User: The target is a UspA domain-containing protein from Streptomyces: MEREIITGADRVVVGVDARDPAGEALEFAFSAARQNGALLHAVHTWRLPESSGCLPWPVPEETRATWEDHEVQLLSDALRPWREKYPGVEVLADVVLLPTADALAHASAHAALVVLGRSSEDTLLALVRQAHCPVVVVPS
The starting minibinder is: QPAFILIWRPKKFEFEIIIDENGKIESFTIEFKDEKEKEKIEKELIELFKEMKESQKEDNDKDSAKAVILKILKIFKKILQ

Predicted starting complex, target first:
């Protein structure tokens, strides 16, 4: 009997606040990805620091890259305990300079499921309106 | 307070399922936009509810809720393929 394998077409997407990771949402997402043999697409969104508005011109690429590297490190740190708990799950760690709902909606186009933890009602409503797959909200 | 809320609003239907920490469905709302899809989905959901009632003897935890969510997603994935 041939094993059902989901490769690149079906993922589990989880929205991660790397500064305050929601443990129950991450637990659900990793568990679901493991059960289905699916890639876990962990999406951390960020925005330019408020100080960037003091510049007369667009932020230099070097400065933006430095800020992005910090966000990458934050996400890596947030995911580390979960990757150790679920070593068989392939993880795509992704930092995105977009509003959370937009980033997750874009990611949902290649996903079977989007998992979202604590979020504002506005973010949830915007995501559900745009999503290409079901959304699971884990409130705590 | 709900442990999980499953929401999806594709073009053909909209649904929301709220599942408590014991794995029981607190609420289920679905609005269909296509009568053929309505019959197909309702039949699968009725069978799912029957199966859940027969298998739920004392299974009241978050692992049960995860299993319910995954079964529901599998049904919808199959229907929408």
């Amino acid at each position: 009997m041939e094993r059902e394998i989901i490769t690149g077409a079906d993922r589990v997407v989880v929205g991660v606040d790397a500064r305050d990771p929601a443990g129950e949402a991450l637990e659900f997402a990793f568990s679901a990805a493991r059960q289905n043999g699916a890639l876990l697409h962990a999406v951390h969104t960020w925005r330019l620091p408020e100080s960037s508005g003091c510049l007369p011109w667009p932020v230099p690429e070097e400065t933006r890259a430095t800020w992005e590297d910090h966000e990458v490190q934050l996400l890596s740190d947030a995911l580390r305990p979960w990757r150790e708990k679920y070593p068989g799950v392939e993880v795509l760690a992704d930092v995105v300079l977009l509003p959370t709902a937009d980033a997750l909606a874009h990611a949902s186009a290649h996903a079977a499921l989007v998992v979202l933890g604590r979020s504002s009602e506005d973010t949830l409503l915007a995501l559900v309106r745009q999503a290409h797959c079901p959304v699971v909200v884990v409130p705590s | 307070q709900p442990a999980f809320i499953l929401i999806w609003r594709p073009k053909k239907f909209e649904f929301e399922i709220i599942i408590d920490e014991n794995g029981k469905i607190e609420s289920f709302t679905i609005e269909f936009k296509d009568e053929k899809e309505k019959e197909k989905i309702e039949k699968e959901l009725i069978e799912l509810f029957k199966e859940m009632k027969e298998s739920q003897k004392e299974d009241n935890d978050k692992d049960s809720a995860k299993a319910v969510i995954l079964k529901i997603l599998k049904i919808f994935k199959k229907i929408l393929q």
Where do they meet?

Model: The binder's first strand pairs with the target strand at V135 to V137, and its second helix lies over target F28, L113 and P134. All structures and effects here are computed, not measured.

User: Binder L6 grazes target P134 to V136, while I7 packs against L124 and V128 and hydrogen-bonds to V135's backbone. Does L6D+I7A weaken binding?

Model: Yes, it is predicted to be weaker, with no reliable pose. Adding charge and removing bulk may both spoil hydrophobic packing.

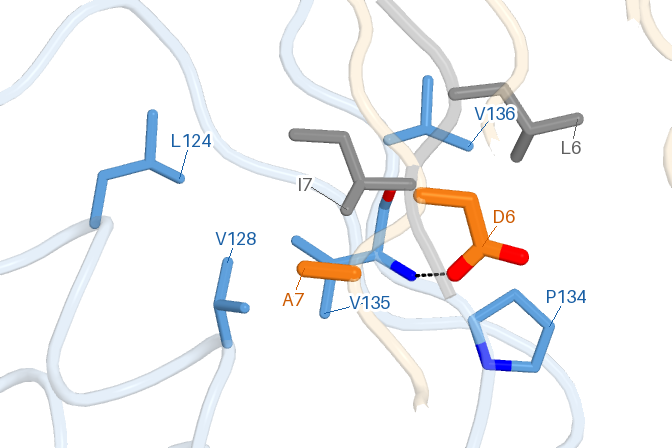
L6D+I7A near target L124, V128 and V135, with old side chains gray, new ones orange and target residues blue. Dashes in these pictures mark polar contacts in a single prediction; a bond that most other predictions lack is treated as absent in the text.

User: Binder I5 pairs with target V137's backbone, and W8 rests on C133 and P134. Does I5L+W8R lose or gain affinity?

Model: It loses predicted affinity and docks uncertainly. Leucine favors strands less, and arginine lacks tryptophan's broad ring; either could matter.

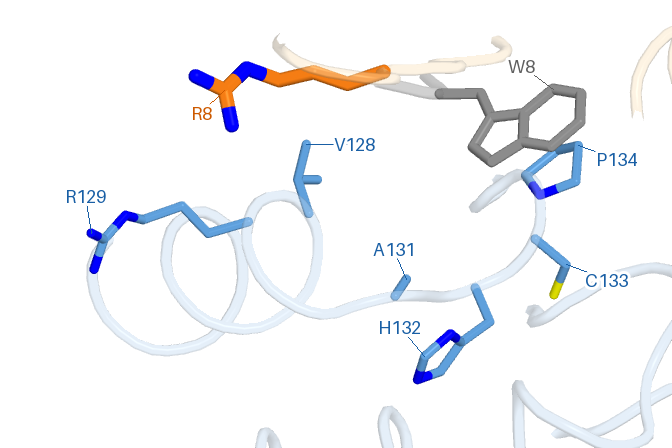
W8R near target C133 and P134.

User: Binder L73 sits against target L113 and P134. Will L73F bind worse?

Model: Yes, worse in the prediction, with no clear placement. The rigid ring may not fit there.

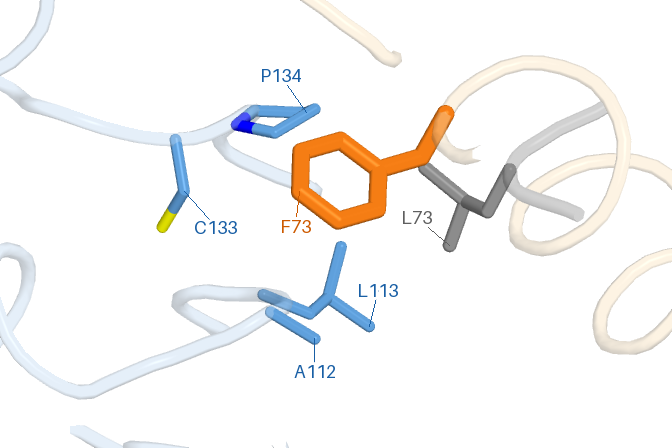
L73F near target L113 and P134.

User: Which way does L73K, at that same contact, move binding?

Model: Downward, as modelled, again without a settled pose. The spot seems to need both leucine's shape and its nonpolar character.

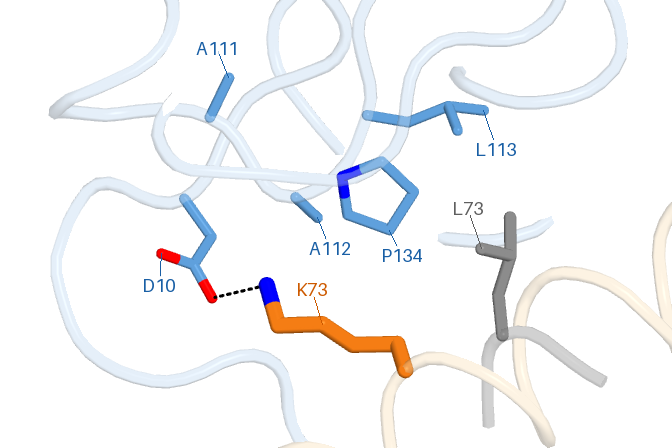
L73K near target L113 and P134.

User: How does L6K, replacing that light touch on target P134 to V136, compare with the template?

Model: Its predicted binding falls short, and its position is uncertain. Charge may be unwelcome beside this nonpolar strand.

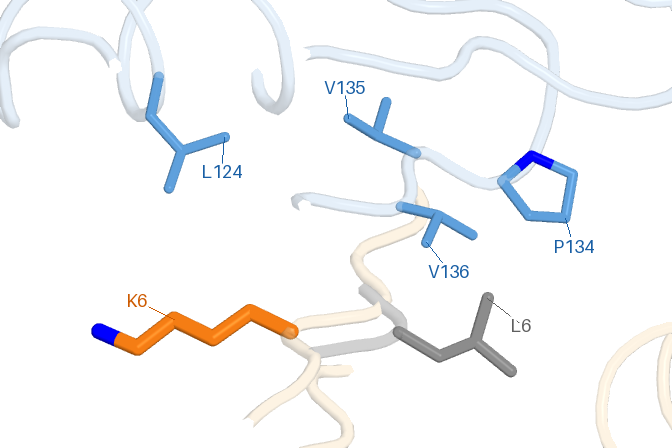
L6K near target P134, V135 and V136.

User: Binder P2 brushes target P139, and K77 forms a salt bridge with D10. Is binding better with P2Y+K77L?

Model: No, it is computed to be worse, with no convincing pose. Leucine cannot keep the salt bridge, though losing proline's rigidity may also count.

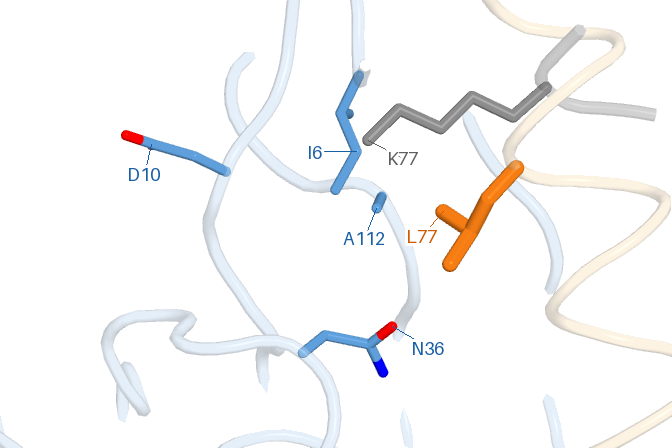
K77L near target D10.

User: Binder A3 lightly touches target V137 to P139, and I69 leans on F28. Is A3I+I69F a weaker binder?

Model: Yes, weaker by prediction, and not reliably docked. Both side chains grow, so crowding is plausible.

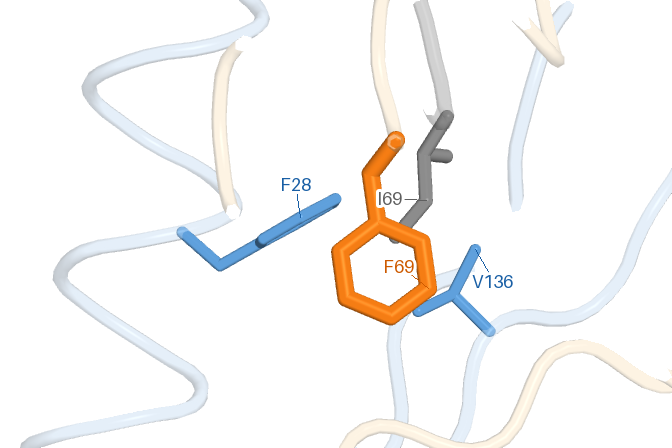
I69F near target F28 and V136.

User: L6R+K77Y alters the binder's light strand contact and its bridge to target D10. Loss or gain?

Model: A predicted loss, leaving the pose unresolved. It adds charge by a nonpolar surface and removes a paired charge, and either might hurt.

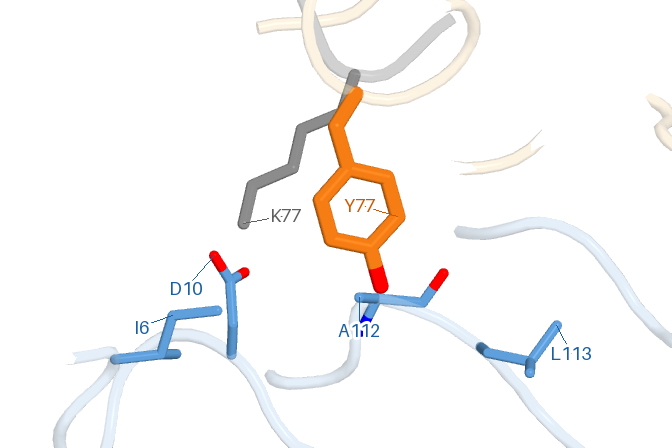
L6R+K77Y laid onto the earlier pose, showing K77Y near target D10.

User: Binder P2 and L6 only skim target P139 and P134 to V136. Will P2F+L6F bind worse?

Model: Yes, it is expected to, and no firm pose emerges. Greater hydrophobic bulk alone seems insufficient.

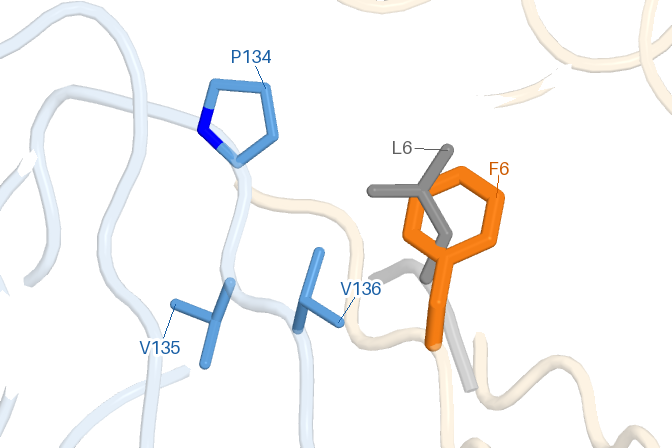
L6F near target P134, V135 and V136.

User: Binder W8 covers target C133 and P134. Where does W8L move binding?

Model: Down, in the prediction, with uncertain docking. Leucine probably covers too little of that surface.

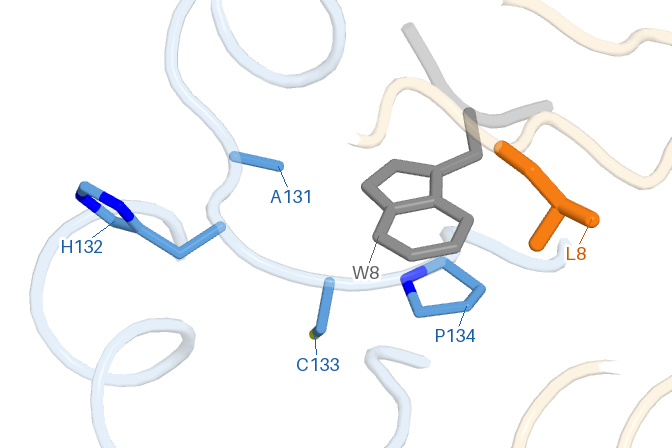
W8L near target C133 and P134.

User: Binder I7 packs against target L124 and V128, while Q81 has no lasting contact. How does I7Y+Q81N compare?

Model: It outperforms the template in predicted binding and replaces it. Y7 keeps isoleucine's contacts and also reaches target V137. Binder F4, L6 and W8 pick up target P139, V136 and H132 respectively, while K62 loses its bridge to target E24. The larger ring plausibly fills the hydrophobic patch better, though neither change is tested alone.

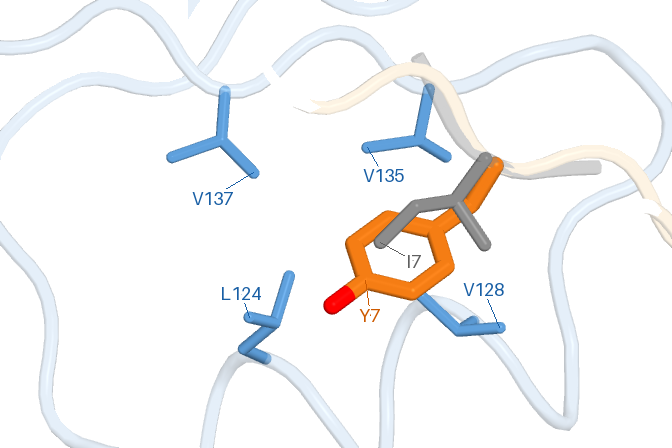
I7Y near target L124, V128 and V137.

User: Binder F4 touches target F28, V138 and P139, and K66 touches F28 and S31. Is binding better with F4R+K66R?

Model: Yes, far better as predicted, and this becomes the template. R4 forms a salt bridge with target E121, and R66 forms one with E27 while still touching F28. The pose shifts: R4 takes over I5's backbone bond to target V137, L6 replaces Y7 on L124, I5 meets V136, and Q1 meets P139. The strand appears to slip by one residue, perhaps anchored by the new charge pairs.

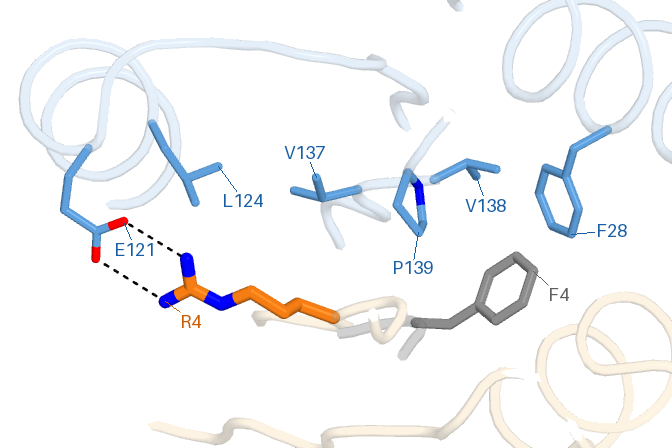
F4R near target F28, E121 and V137.

User: Binder R4 now pairs with target E121, and K77 with D10. Does R4F+K77D weaken binding?

Model: Yes, it is predicted to be much weaker. Both bridges go, and D77 merely brushes target T7. The strand slips back, with F4 on target F28 and V138, and I5 bonded to V137. That suggests R4 holds the newer alignment, but aspartate may also be repelled by target D10.

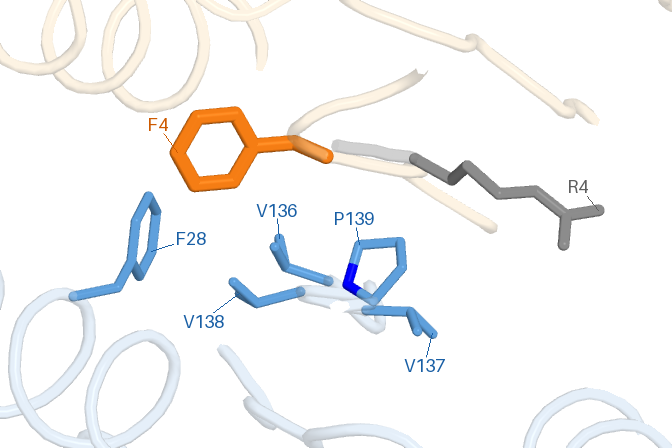
R4F near target F28 and V138, with the old binder laid onto the new pose.

User: Binder F15, on the second strand, makes no steady target contact. Does F15I lose or gain affinity?

Model: It gains a great deal of predicted affinity and becomes the template. I15 makes no steady contact either, so the interface doesn't explain this. Isoleucine's preference for strands might help the binder's own fold.

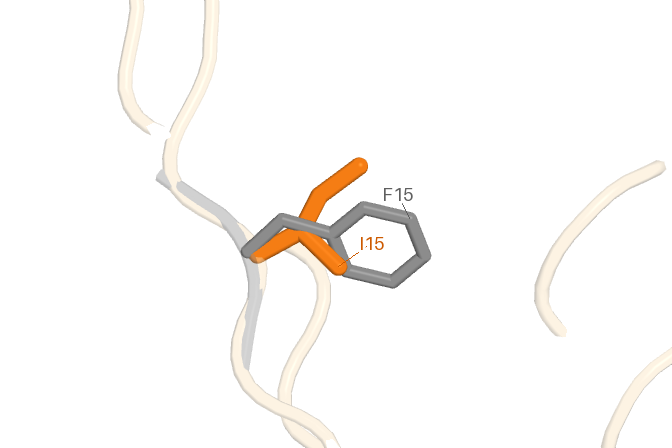
F15I, with no target residue close enough to draw.

User: Binder W8 now lies on target L125, V128 and R129, and P10 grazes R129. Will W8I+P10W bind worse?

Model: Yes, far worse in the model, with no dependable pose. Isoleucine probably cannot span that helix surface, and replacing proline may disturb the binder's loop.

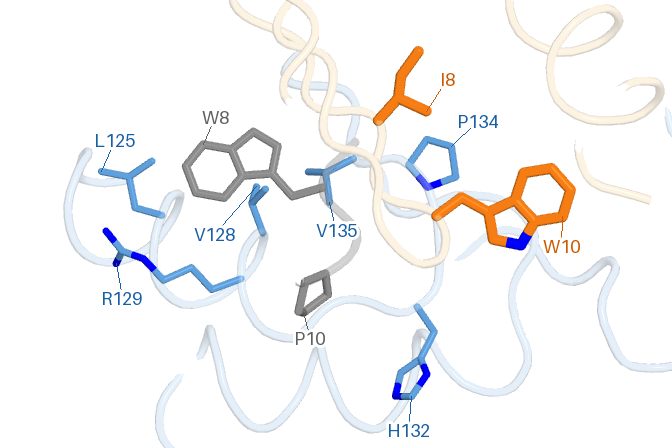
W8I+P10W laid onto the earlier pose, near target L125, V128 and R129.

User: Binder L6 packs against target L124 and V128 and bonds to V135's backbone, while F76 rests on P134. Which way does L6S+F76N move binding?

Model: Sharply downward, by prediction, and the placement is unclear. Smaller polar side chains likely give up packing at both spots.

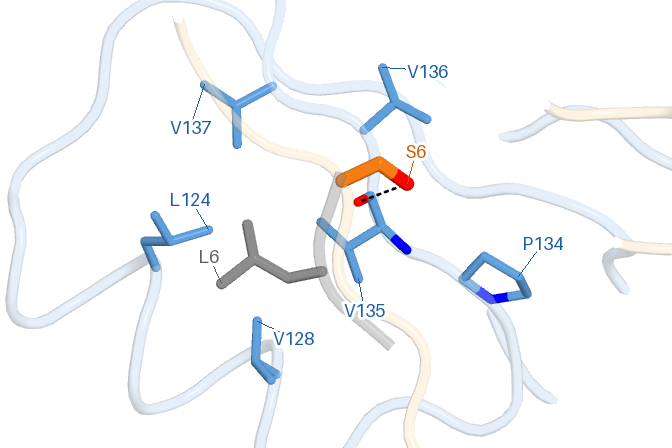
L6S near target L124, V128 and V135.

User: Binder Y7 now covers target C133 and P134, and L70 touches F28. How does Y7L+L70F compare?

Model: It falls far short in predicted binding and lacks a trustworthy pose. Position 7 may miss its ring, or position 70 may be crowded.

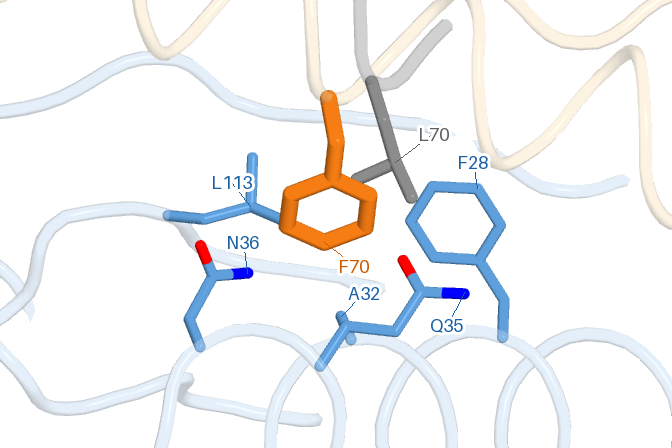
L70F near target F28, A32 and Q35.

User: Binder Q1 lies against target P139, and L70 against F28. Is binding better with Q1M+L70K?

Model: No, it is computed to be much worse, with docking in doubt. Lysine may pack poorly on target F28, though Q1M could contribute.

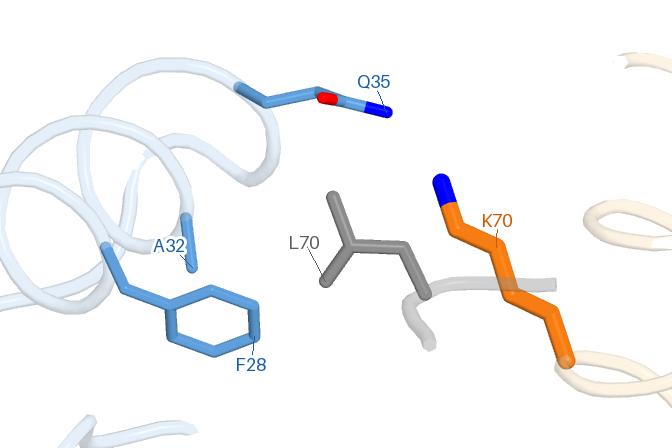
Q1M+L70K laid onto the earlier pose, showing L70K near target F28.

User: Binder I5 packs on target V136, and L6 on L124 and V128. Is I5K+L6V a weaker binder?

Model: Yes, far weaker as modelled, with no reliable pose. Lysine brings charge to a nonpolar contact, and valine may be too short to reach the target helix.

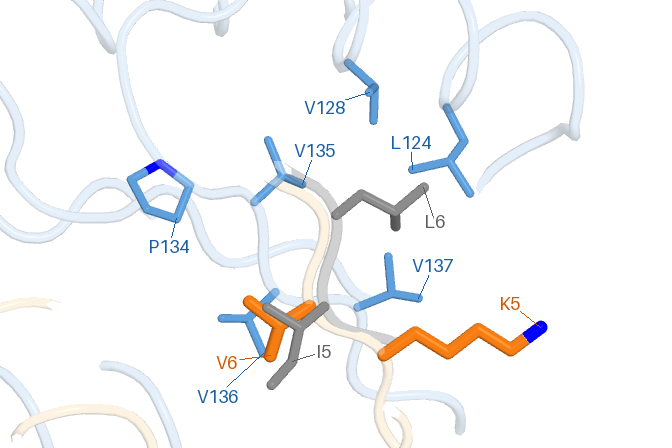
I5K+L6V near target L124, V128 and V136.

User: Which design is best overall?

Model: The mutant carrying F4R+I7Y+F15I+K66R+Q81N, which has a confidently predicted interface and far better computed binding than the start: QPARILYWRPKKFEIEIIIDENGKIESFTIEFKDEKEKEKIEKELIELFKEMKESQKEDNDKDSARAVILKILKIFKKILN

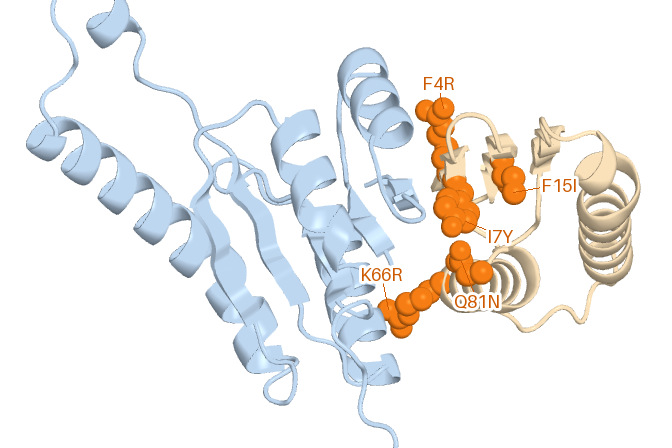
The final complex, with the target pale blue, the binder pale orange and changed side chains as orange spheres.

User: What does this target want from a binder?

Model: The predictions favor a paired strand, with binder R4 and L6 hydrogen-bonded to the backbone of target V137 and V135. Its side chains are mostly hydrophobic: I5 on target V136, L6 on L124 and V128, and the rings of Y7 on C133 and P134 and W8 on L125, V128 and R129. On the binder's helix, they favor aliphatic I69 and L70 against target F28, leucine at 73 against L113 and P134, and F76 on P134.

Around that core, they favor positive charges, with binder R4, R66 and K77 meeting target E121, E27 and D10. Isoleucine is preferred over phenylalanine at binder position 15, away from the interface.

They disfavor charge in the hydrophobic core, smaller side chains at binder positions 6 to 8, phenylalanine at 69, 70 or 73, and losing the salt bridges at 4 and 77. Much of this rests on paired changes, so the evidence for single positions is firmest at 6, 8 and 73 in the starting pose, and at 15.